# Side-chain swaps in an antibody Fv against a Bifidobacterium DNA-binding protein

## The starting interface

The starting design was an antibody Fv modelled against a largely helical surface of a DNA-binding protein from Bifidobacterium. Structures and effects on binding were all computational calls drawn from predicted interfaces, not measurements.

Target sequence: MGIQADELKDASRIPLKDRLAWTLPQAASLYGIDYDGLRQAVNQGDVDTFRPPSKRGTPSRRRIRREEMDRYIKTLEE

Starting design: VH: QVQLVQSGAEVKKPGSSVKVSCKASGYTFRLFKHHWVRQAPGQGLEWIGYIYLLYGTTEYNQNFKDKATITADESTNTAYMELSSLRSEDTAFYFCAREHFNALYWGQGTTVTVSS VL: DIQLTQSPSSLSASVGDRVTMSCKSSQSLLDSLDLLNSLAWYQQKPGKAPKLLIYWADSLESGVPSRFSGSGSGTDFTLTISSLQPEDIATYYCHQNLSPSTFGGGTKLEIK

The two are predicted to dock like this:
């Protein structure tokens, strides 16, 4: 599946696959997992996130570090 | 590429049951929710429920909890929906869909016709 | 359960027109954990499965023409077609996926 959503495309920066952190939608797409499953994992405390400093008047979206996604994916292996 | 291919059309008598299949490919089946949605001829879309193997859960629209049973077979990447005690008002198109981005990516649909 | 009310129920417009349609939710669809609205728009042509156009209220699905856009947050949402084309004849549904999932009643779009 290609990544074509505005949020999943960021032409102004490092290619998405080469970044060190992602929003939940970006991470889900890159790792081939369901967004709602990842959201549930974050909500349950199974996946650590952080929020970058926000713009004035706008809450920032959560990010997941690459290292954390790599750790989490291993927990899904059977 | 991601695909959902549903089983063929069914013609059934009132009081019988039907089991519709939805074979998935192009992704890791257990990691995504699989939904079922009904559309009676000329009508809107009605959510039936989903199965989510990652957490071992199913959820149903209250109106379907005594009508539909959703299961899945991970070894064949196939979701199933069984409708029991069929009545003429169960005549409809039945769609399976994979959830991603909180949205649905749809199979081609299966017609179930219930008539005497 | 979250009710979605679409308006108008039907709409007639000419090729090239800017078309808008509304979806109103009985409860906020904004997810505080990730700041995304669980609202999608689908196009359905007769005899076909619905096709995803917009997810998270304003994100355009891959392969969908850029004349389609979505806007809104919380309870009020809009689908816009900037310049109507003949192939856009369809019924459009909004959908929320905070459990249990529900659909709007649809807006039937015709070309006059």
């Amino acid at each position: 599946m290609g990544i074509q959503a505005d949020e999943l495309k960021d032409a102004s920066r490092i290619p998405l696959k080469d970044r060190l952190a992602w929003t939940l939608p970006q991470a889900a797409s890159l790792y081939g997992i369901d967004y709602d499953g990842l959201r549930q994992a974050v909500n349950q405390g199974d996946v650590d996130t952080f929020r970058p400093p926000s713009k004035r008047g706008t809450p920032s979206r959560r990010r997941i570090r690459r290292e954390e996604m790599d750790r989490y994916i291993k927990t899904l292996e059977e | 590429q991601v695909q959902l291919v549903q089983s063929g059309a069914e013609v059934k008598k009132p009081g019988s049951s039907v089991k519709v299949s939805c074979k998935a490919s192009g992704y890791t089946f257990r990691l995504f929710k699989h939904h079922w949605v009904r559309q009676a001829p000329g009508q809107g879309l009605e959510w039936i429920g989903y199965i989510y193997l990652l957490y071992g859960t199913t959820e149903y629209n209250q109106n379907f909890k005594d009508k539909a049973t959703i299961t899945a077979d991970e070894s064949t990447n196939t979701a199933y929906m069984e409708l029991s005690s069929l009545r003429s008002e169960d005549t409809a198109f039945y769609f399976c869909a994979r959830e991603h981005f909180n949205a649905l990516y749809w199979g081609q649909g299966t017609t179930v016709t219930v008539s005497s | 359960d979250i009710q979605l009310t679409q308006s108008p129920s039907s709409l007639s417009a000419s090729v090239g027109d800017r078309v808008t349609m509304s979806c109103k939710s009985s409860q906020s669809l904004l997810d505080s954990l990730d700041l995304l609205n669980s609202l999608a728009w689908y196009q359905q042509k007769p005899g076909k499965a619905p096709k995803l156009l917009i997810y998270w209220a304003d994100s355009l699905e891959s392969g969908v023409p850029s004349r389609f856009s979505g806007s809104g947050s919380g309870t009020d949402f809009t689908l816009t077609i900037s310049s109507l084309q003949p192939e856009d004849i369809a019924t459009y549904y909004c959908h929320q996926n905070l459990s249990p999932s529900t659909f709007g009643g649809g807006t039937k779009l015709e070309i006059k």

Residues were numbered sequentially along each chain, not by an antibody scheme. In CDR-H1, heavy Leu31 and Phe32 covered the target's Gly32–Asp34 loop, while heavy Arg30 and Lys33 formed salt bridges with target Glu78 and Asp36, respectively. Heavy Tyr52 and Tyr55 met the target helix around Gly37. CDR-H3 lay by target Ser29, Asp34 and Tyr35, with heavy Glu99 near target Asp34 and Asp36. The light chain gathered around target Tyr35 and Arg39.

## Heavy-chain contacts around target Ile33 and Tyr35

Swapping heavy leucine 31 to lysine was predicted to impair binding. The leucine had rested against target Ile33, and the variant could not be placed reliably. A charged amine was probably a poor substitute in this hydrophobic contact.

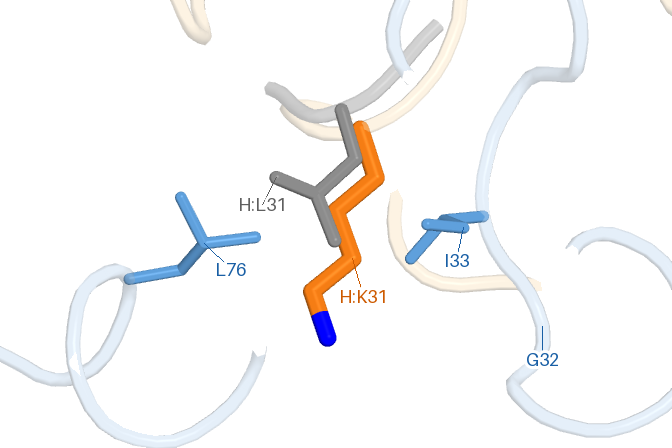
Heavy leucine 31 (gray) to lysine (orange), with target Gly32, Ile33 and Leu76 in blue. Here and below, any dashes link polar atoms that lie close in one sampled model; a bond that most other predictions lack is treated as absent in the text.

Heavy asparagine 102 to glycine left predicted affinity about the same. The asparagine had touched target Tyr35, whereas glycine made no lasting contact, suggesting that this packing added little here. The starting design remained the current lead.

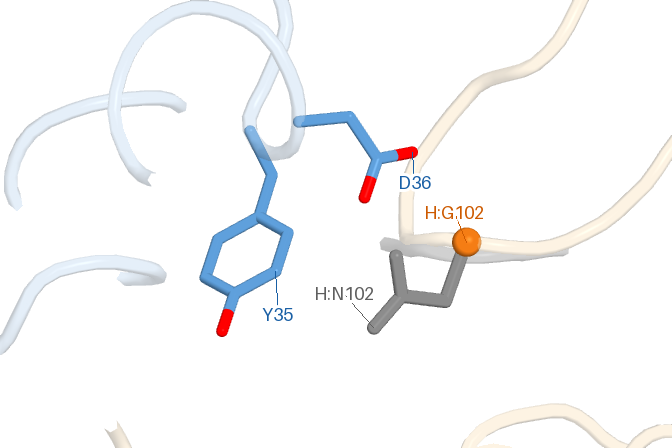
Heavy asparagine 102 to glycine, with target Tyr35 and Asp36.

The design carrying heavy phenylalanine 32 to threonine was expected to have reduced affinity. The ring had spanned target Gly32, Ile33 and Asp34, and no dependable pose emerged without it. A short, branched side chain probably could not cover that stretch.

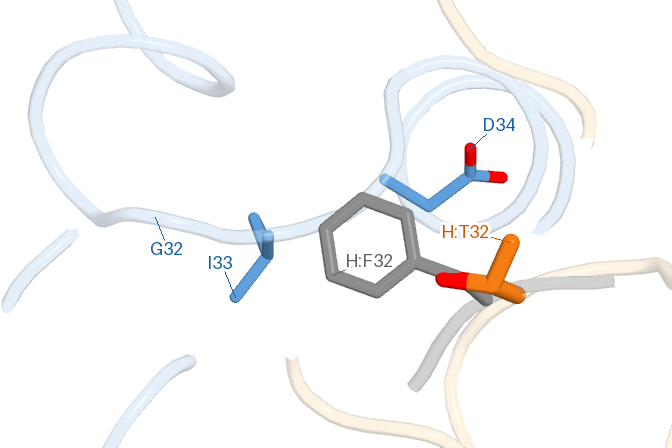
Heavy phenylalanine 32 to threonine, beside target Gly32, Ile33 and Asp34.

Changing heavy phenylalanine 32 to asparagine was also predicted to impair binding. Its placement was again uncertain, so no new contacts could be read. The small polar amide apparently could not replace a broad aromatic face against the target loop.

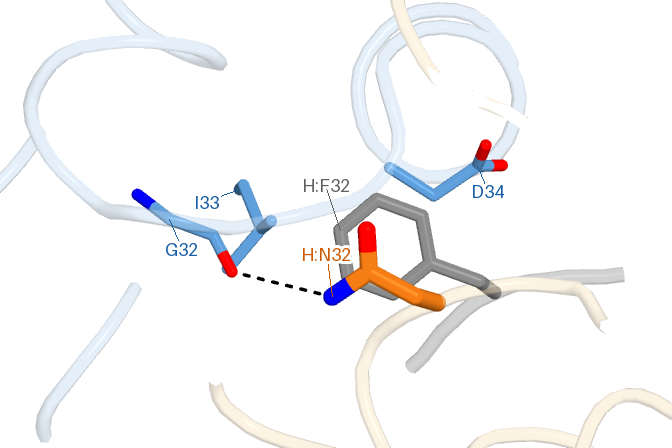
Heavy phenylalanine 32 to asparagine, beside target Gly32, Ile33 and Asp34.

Heavy leucine 31 to arginine was expected to reduce affinity. As with lysine, the model settled on no clear arrangement. Both results suggested that a long, positively charged side chain suited target Ile33 less well than a compact hydrocarbon.

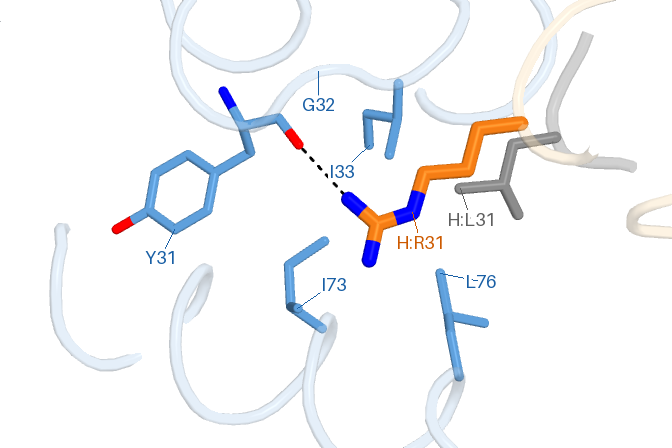
Heavy leucine 31 to arginine, with target Tyr31, Gly32, Ile33, Ile73 and Leu76.

## CDR-L2 and CDR-H2

Predicted binding was essentially unchanged by swapping light leucine 60 to alanine. Neither residue held a contact with the target. Elsewhere, light Leu33 gained packing against target Val42, and heavy Glu74 no longer lay near the like charge of target Glu78. The swap was not kept.

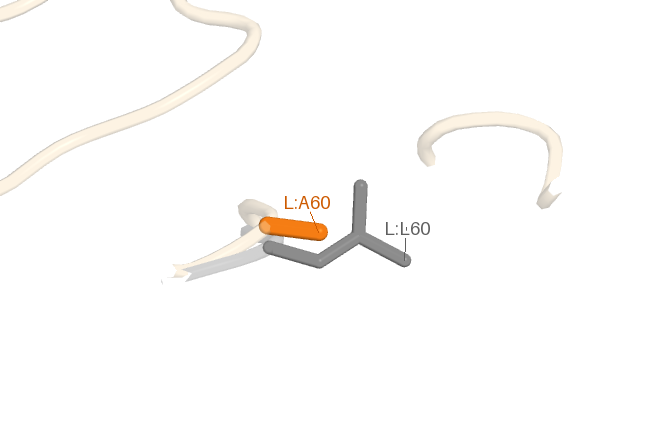
Light leucine 60 to alanine, with no target residue near enough to be drawn.

Heavy tyrosine 55 to proline made no appreciable difference to expected affinity. The tyrosine had packed against target Gln40 and hydrogen-bonded to the backbone of target Gly37. Proline did neither, and heavy Tyr52 also lost its bond to that backbone. These contacts therefore appeared dispensable, and the current lead stood.

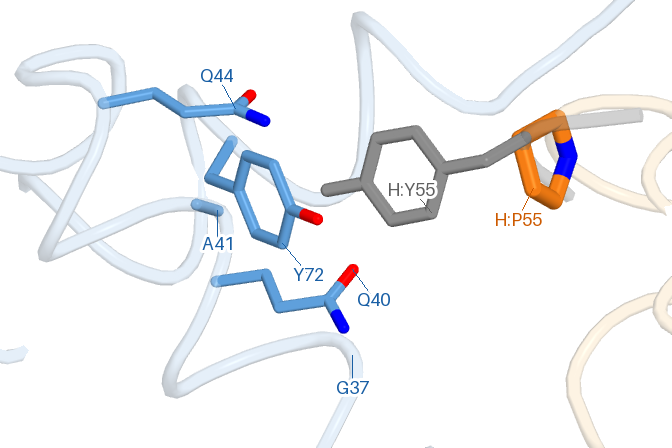
Heavy tyrosine 55 to proline, with target Gly37, Gln40, Ala41, Gln44 and Tyr72.

Heavy tyrosine 55 to arginine was expected to enhance affinity. The hydrogen bonds to target Gly37 were again lost, but arginine kept the packing against target Gln40 and hydrogen-bonded to both that residue and target Gln44. Its reach and its several donor groups plausibly suited these glutamines, which lay a helical turn apart. This design became the current lead.

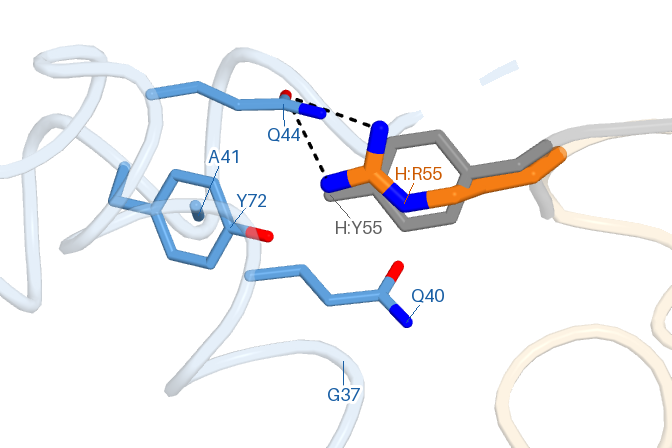
Heavy tyrosine 55 to arginine, with target Gly37, Gln40, Ala41, Gln44 and Tyr72.

## CDR-H3 and CDR-L1

On the Arg55 background, swapping heavy phenylalanine 101 to threonine was predicted to impair binding. The ring had lain against target Pro25 and Ser29, while threonine only grazed target Tyr35. The salt bridge from heavy Arg30 to target Glu78 also disappeared, so the bulky ring may have helped seat the heavy chain as a whole.

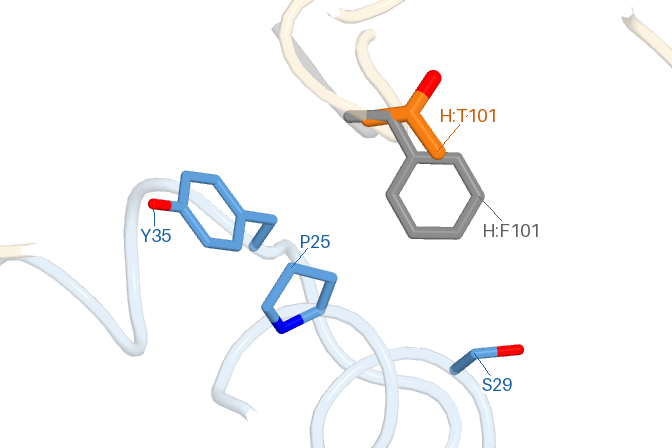
Heavy phenylalanine 101 to threonine, with target Pro25, Ser29 and Tyr35.

Light aspartate 34 to proline was expected to reduce affinity sharply. The aspartate had contacted target Leu24 and Tyr35, forming a hydrogen bond with the latter, and the variant yielded no trustworthy pose. Proline's side chain cannot make that bond, and its constrained backbone may also have distorted CDR-L1.

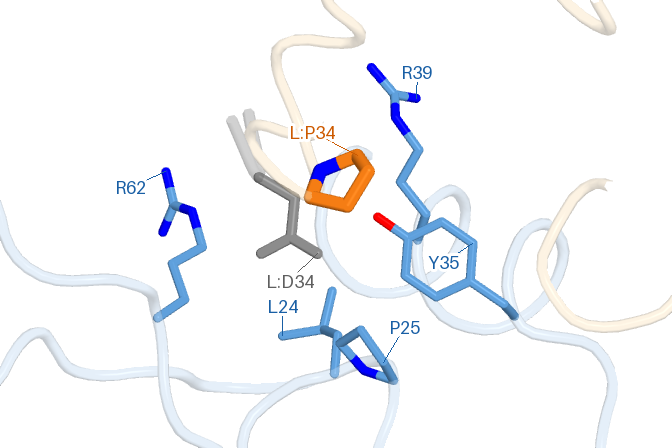
Light aspartate 34 to proline, laid onto the earlier design's pose, with target Leu24, Pro25, Tyr35, Arg39 and Arg62.

Shortening heavy glutamate 99 to aspartate was predicted to impair binding. The glutamate had sat near two other acids, target Asp34 and Asp36. Aspartate stayed near the first, and light Leu35 gained contact with target Pro59. Some repulsion presumably persisted, but the contacts did not explain why this design fared worse.

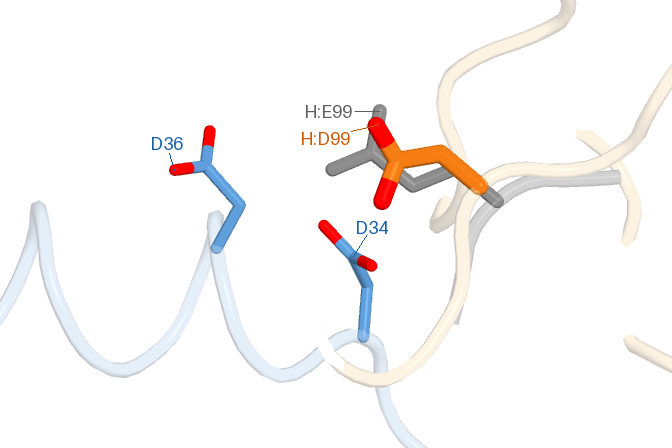
Heavy glutamate 99 to aspartate, with target Asp34 and Asp36.

Lengthening light aspartate 31 to glutamate reduced the expected affinity. Packing and a salt bridge with target Arg39 gave way to a hydrogen bond with target Tyr35. Because the charge was preserved, the extra methylene had probably carried the carboxylate out of line with the arginine.

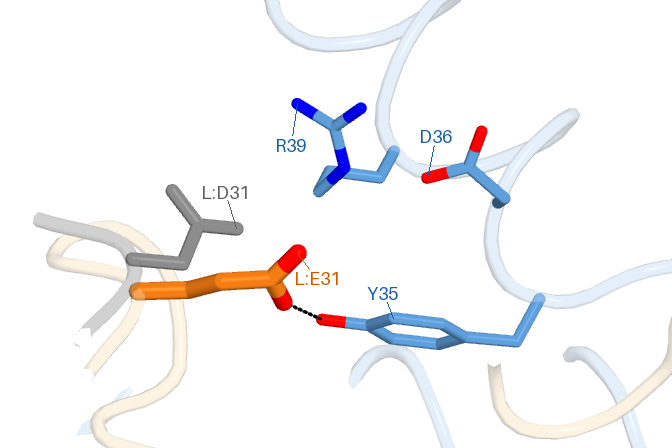
Light aspartate 31 to glutamate, with target Tyr35, Asp36 and Arg39.

Swapping heavy glutamate 99 to serine was predicted to improve binding greatly. Serine only brushed target Asp34 and Asp36, so the likely benefit was the removal of a negative charge beside them. Heavy Lys33 gained a backbone hydrogen bond with target Asp34 and a hydrogen bond to target Gln40, and heavy Arg55 formed a salt bridge with target Asp46. Some packing against target Leu24, Ser29 and Tyr35 was lost. This design, carrying heavy Arg55 and Ser99, became the current lead.

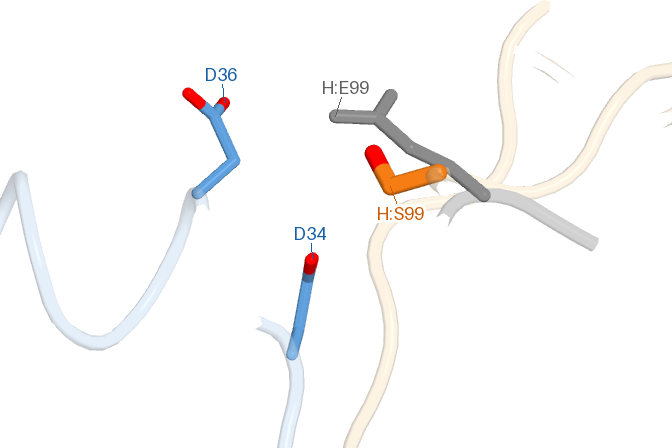
Heavy glutamate 99 to serine, with target Asp34 and Asp36.

## Heavy-chain aromatics near target Asp34 and Gly37

With heavy phenylalanine 32 changed to glutamate, a large reduction in affinity was expected. Glutamate no longer covered target Gly32 or Ile33 and placed its charge against target Asp34. The backbone hydrogen bonds linking heavy Leu31 and Lys33 to that aspartate were lost, and new packing elsewhere did not compensate. Repulsion probably compounded the loss of the ring.

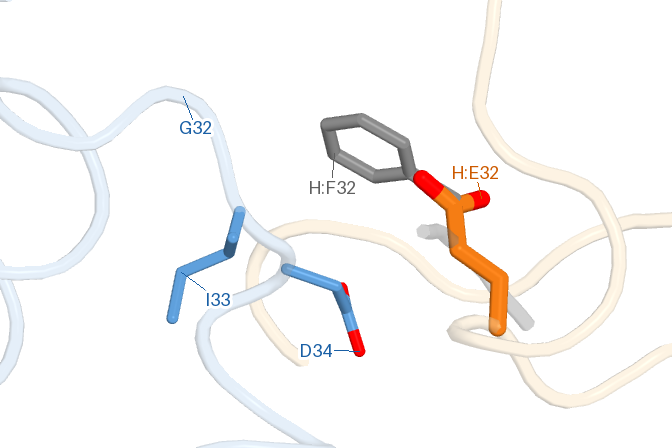
Heavy phenylalanine 32 to glutamate, beside target Gly32, Ile33 and Asp34.

Heavy tyrosine 52 to histidine was predicted to impair binding severely. Both rings rested on target Gly37, so the contacts did not account for the difference. Glycine leaves a helix surface exposed, and the larger tyrosine ring may simply have covered it better.

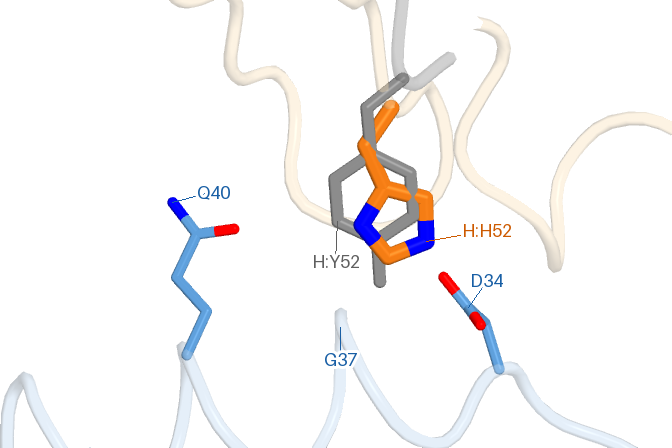
Heavy tyrosine 52 to histidine, with target Asp34, Gly37 and Gln40.

## The surroundings of target Tyr35

Swapping light leucine 36 to methionine had little effect on predicted binding. Leucine had made only glancing contact with target Pro25, Tyr35 and Arg61, whereas the more flexible methionine settled against Arg61. This exchange of nonpolar side chains seemed to be tolerated, but it was not carried forward.

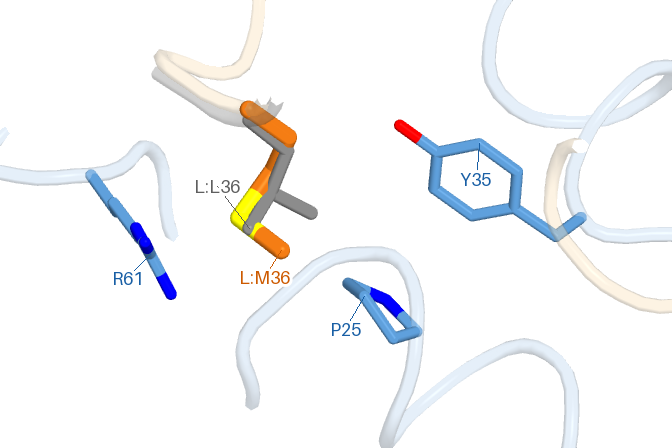
Light leucine 36 to methionine, with target Pro25, Tyr35 and Arg61.

Heavy asparagine 102 to glycine, now made alongside heavy Arg55 and Ser99, was expected to reduce affinity. A faint contact with target Tyr35 was replaced by a backbone hydrogen bond with target Asp36. That aspartate also bonded to heavy Ser99 and light Asn97, but lost its salt bridge to heavy Lys33. The new bonds may not have repaid the loss of the ion pair. Since the same swap had been neutral in the starting design, its effect appeared to depend on the surrounding residues.

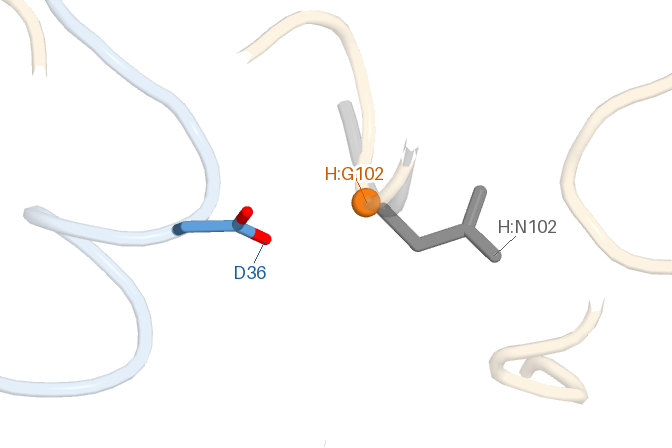
Heavy asparagine 102 to glycine, with target Asp36.

## CDR-H2 and the target's C-terminal helix

Changing heavy leucine 54 to alanine was predicted to improve binding. Alanine retained the contact with target Leu76, and heavy Leu31 and Arg55 now packed against that leucine too, although heavy Lys33 lost its packing against target Asp36. The smaller side chain probably made room for its neighbours to close around the helix. The swap was kept.

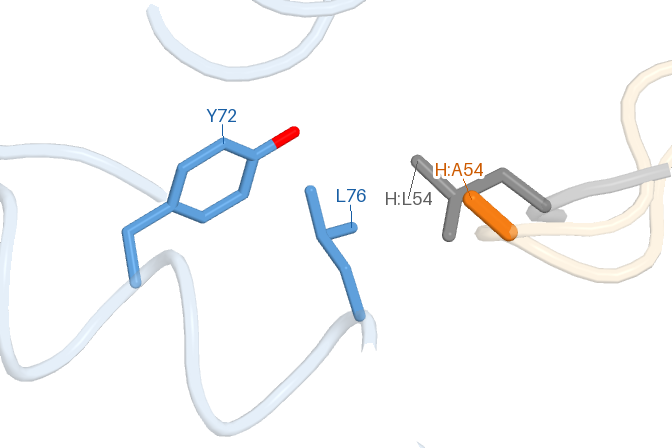
Heavy leucine 54 to alanine, with target Tyr72 and Leu76.

## The complete interface

The best design overall combined three heavy-chain swaps: leucine 54 to alanine, tyrosine 55 to arginine and glutamate 99 to serine. It was predicted to bind far better than the starting design, and its interface was modelled with confidence.

Final design: VH: QVQLVQSGAEVKKPGSSVKVSCKASGYTFRLFKHHWVRQAPGQGLEWIGYIYLARGTTEYNQNFKDKATITADESTNTAYMELSSLRSEDTAFYFCARSHFNALYWGQGTTVTVSS VL: DIQLTQSPSSLSASVGDRVTMSCKSSQSLLDSLDLLNSLAWYQQKPGKAPKLLIYWADSLESGVPSRFSGSGSGTDFTLTISSLQPEDIATYYCHQNLSPSTFGGGTKLEIK

Heavy Leu31, Ala54 and Arg55 clustered on target Leu76, with Arg55 also bonding to target Gln44 and Asp46. Heavy Ser99 hydrogen-bonded to target Asp34, heavy Lys33 kept its salt bridge with target Asp36, and heavy Phe101 lay against target Tyr35. CDR-L1 engaged target Tyr35 and Arg39 and ran along the target's Ser60–Arg62 loop.

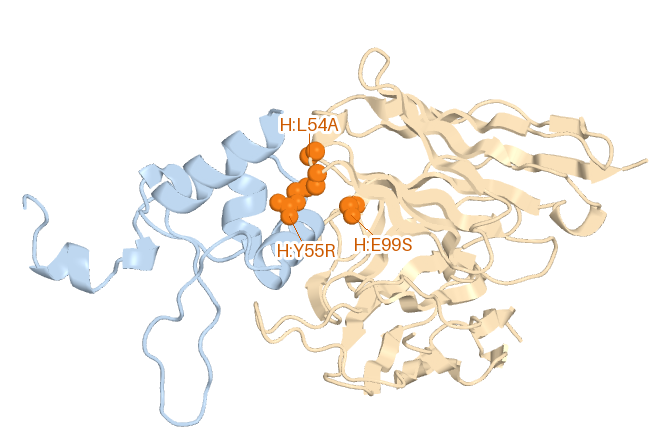
The whole final complex, with the target in pale blue, the binder in pale orange and the side chains that differ from the start as orange spheres.

The predictions favored a binder that complemented target Asp34 and Asp36, with a small, neutral, polar residue at heavy 99 and an intact salt bridge from heavy Lys33. They favored leucine at heavy 31 and phenylalanine at heavy 32 over the target's Gly32–Asp34 loop, along with large aromatic rings at heavy 52 and 101. In CDR-H2, the preferred pairing was a small side chain at heavy 54 beside a long, positively charged hydrogen-bond donor at heavy 55. On the light chain, aspartates at 31 and 34 suited target Arg39 and Tyr35.

The swaps to avoid, by these predictions, were acids at heavy 32 or 99, positive charges at heavy 31, small polar residues at heavy 32 or 101, histidine at heavy 52, a longer acid at light 31 and proline at light 34. Glycine at heavy 102 was disfavored once heavy Arg55 and Ser99 were in place.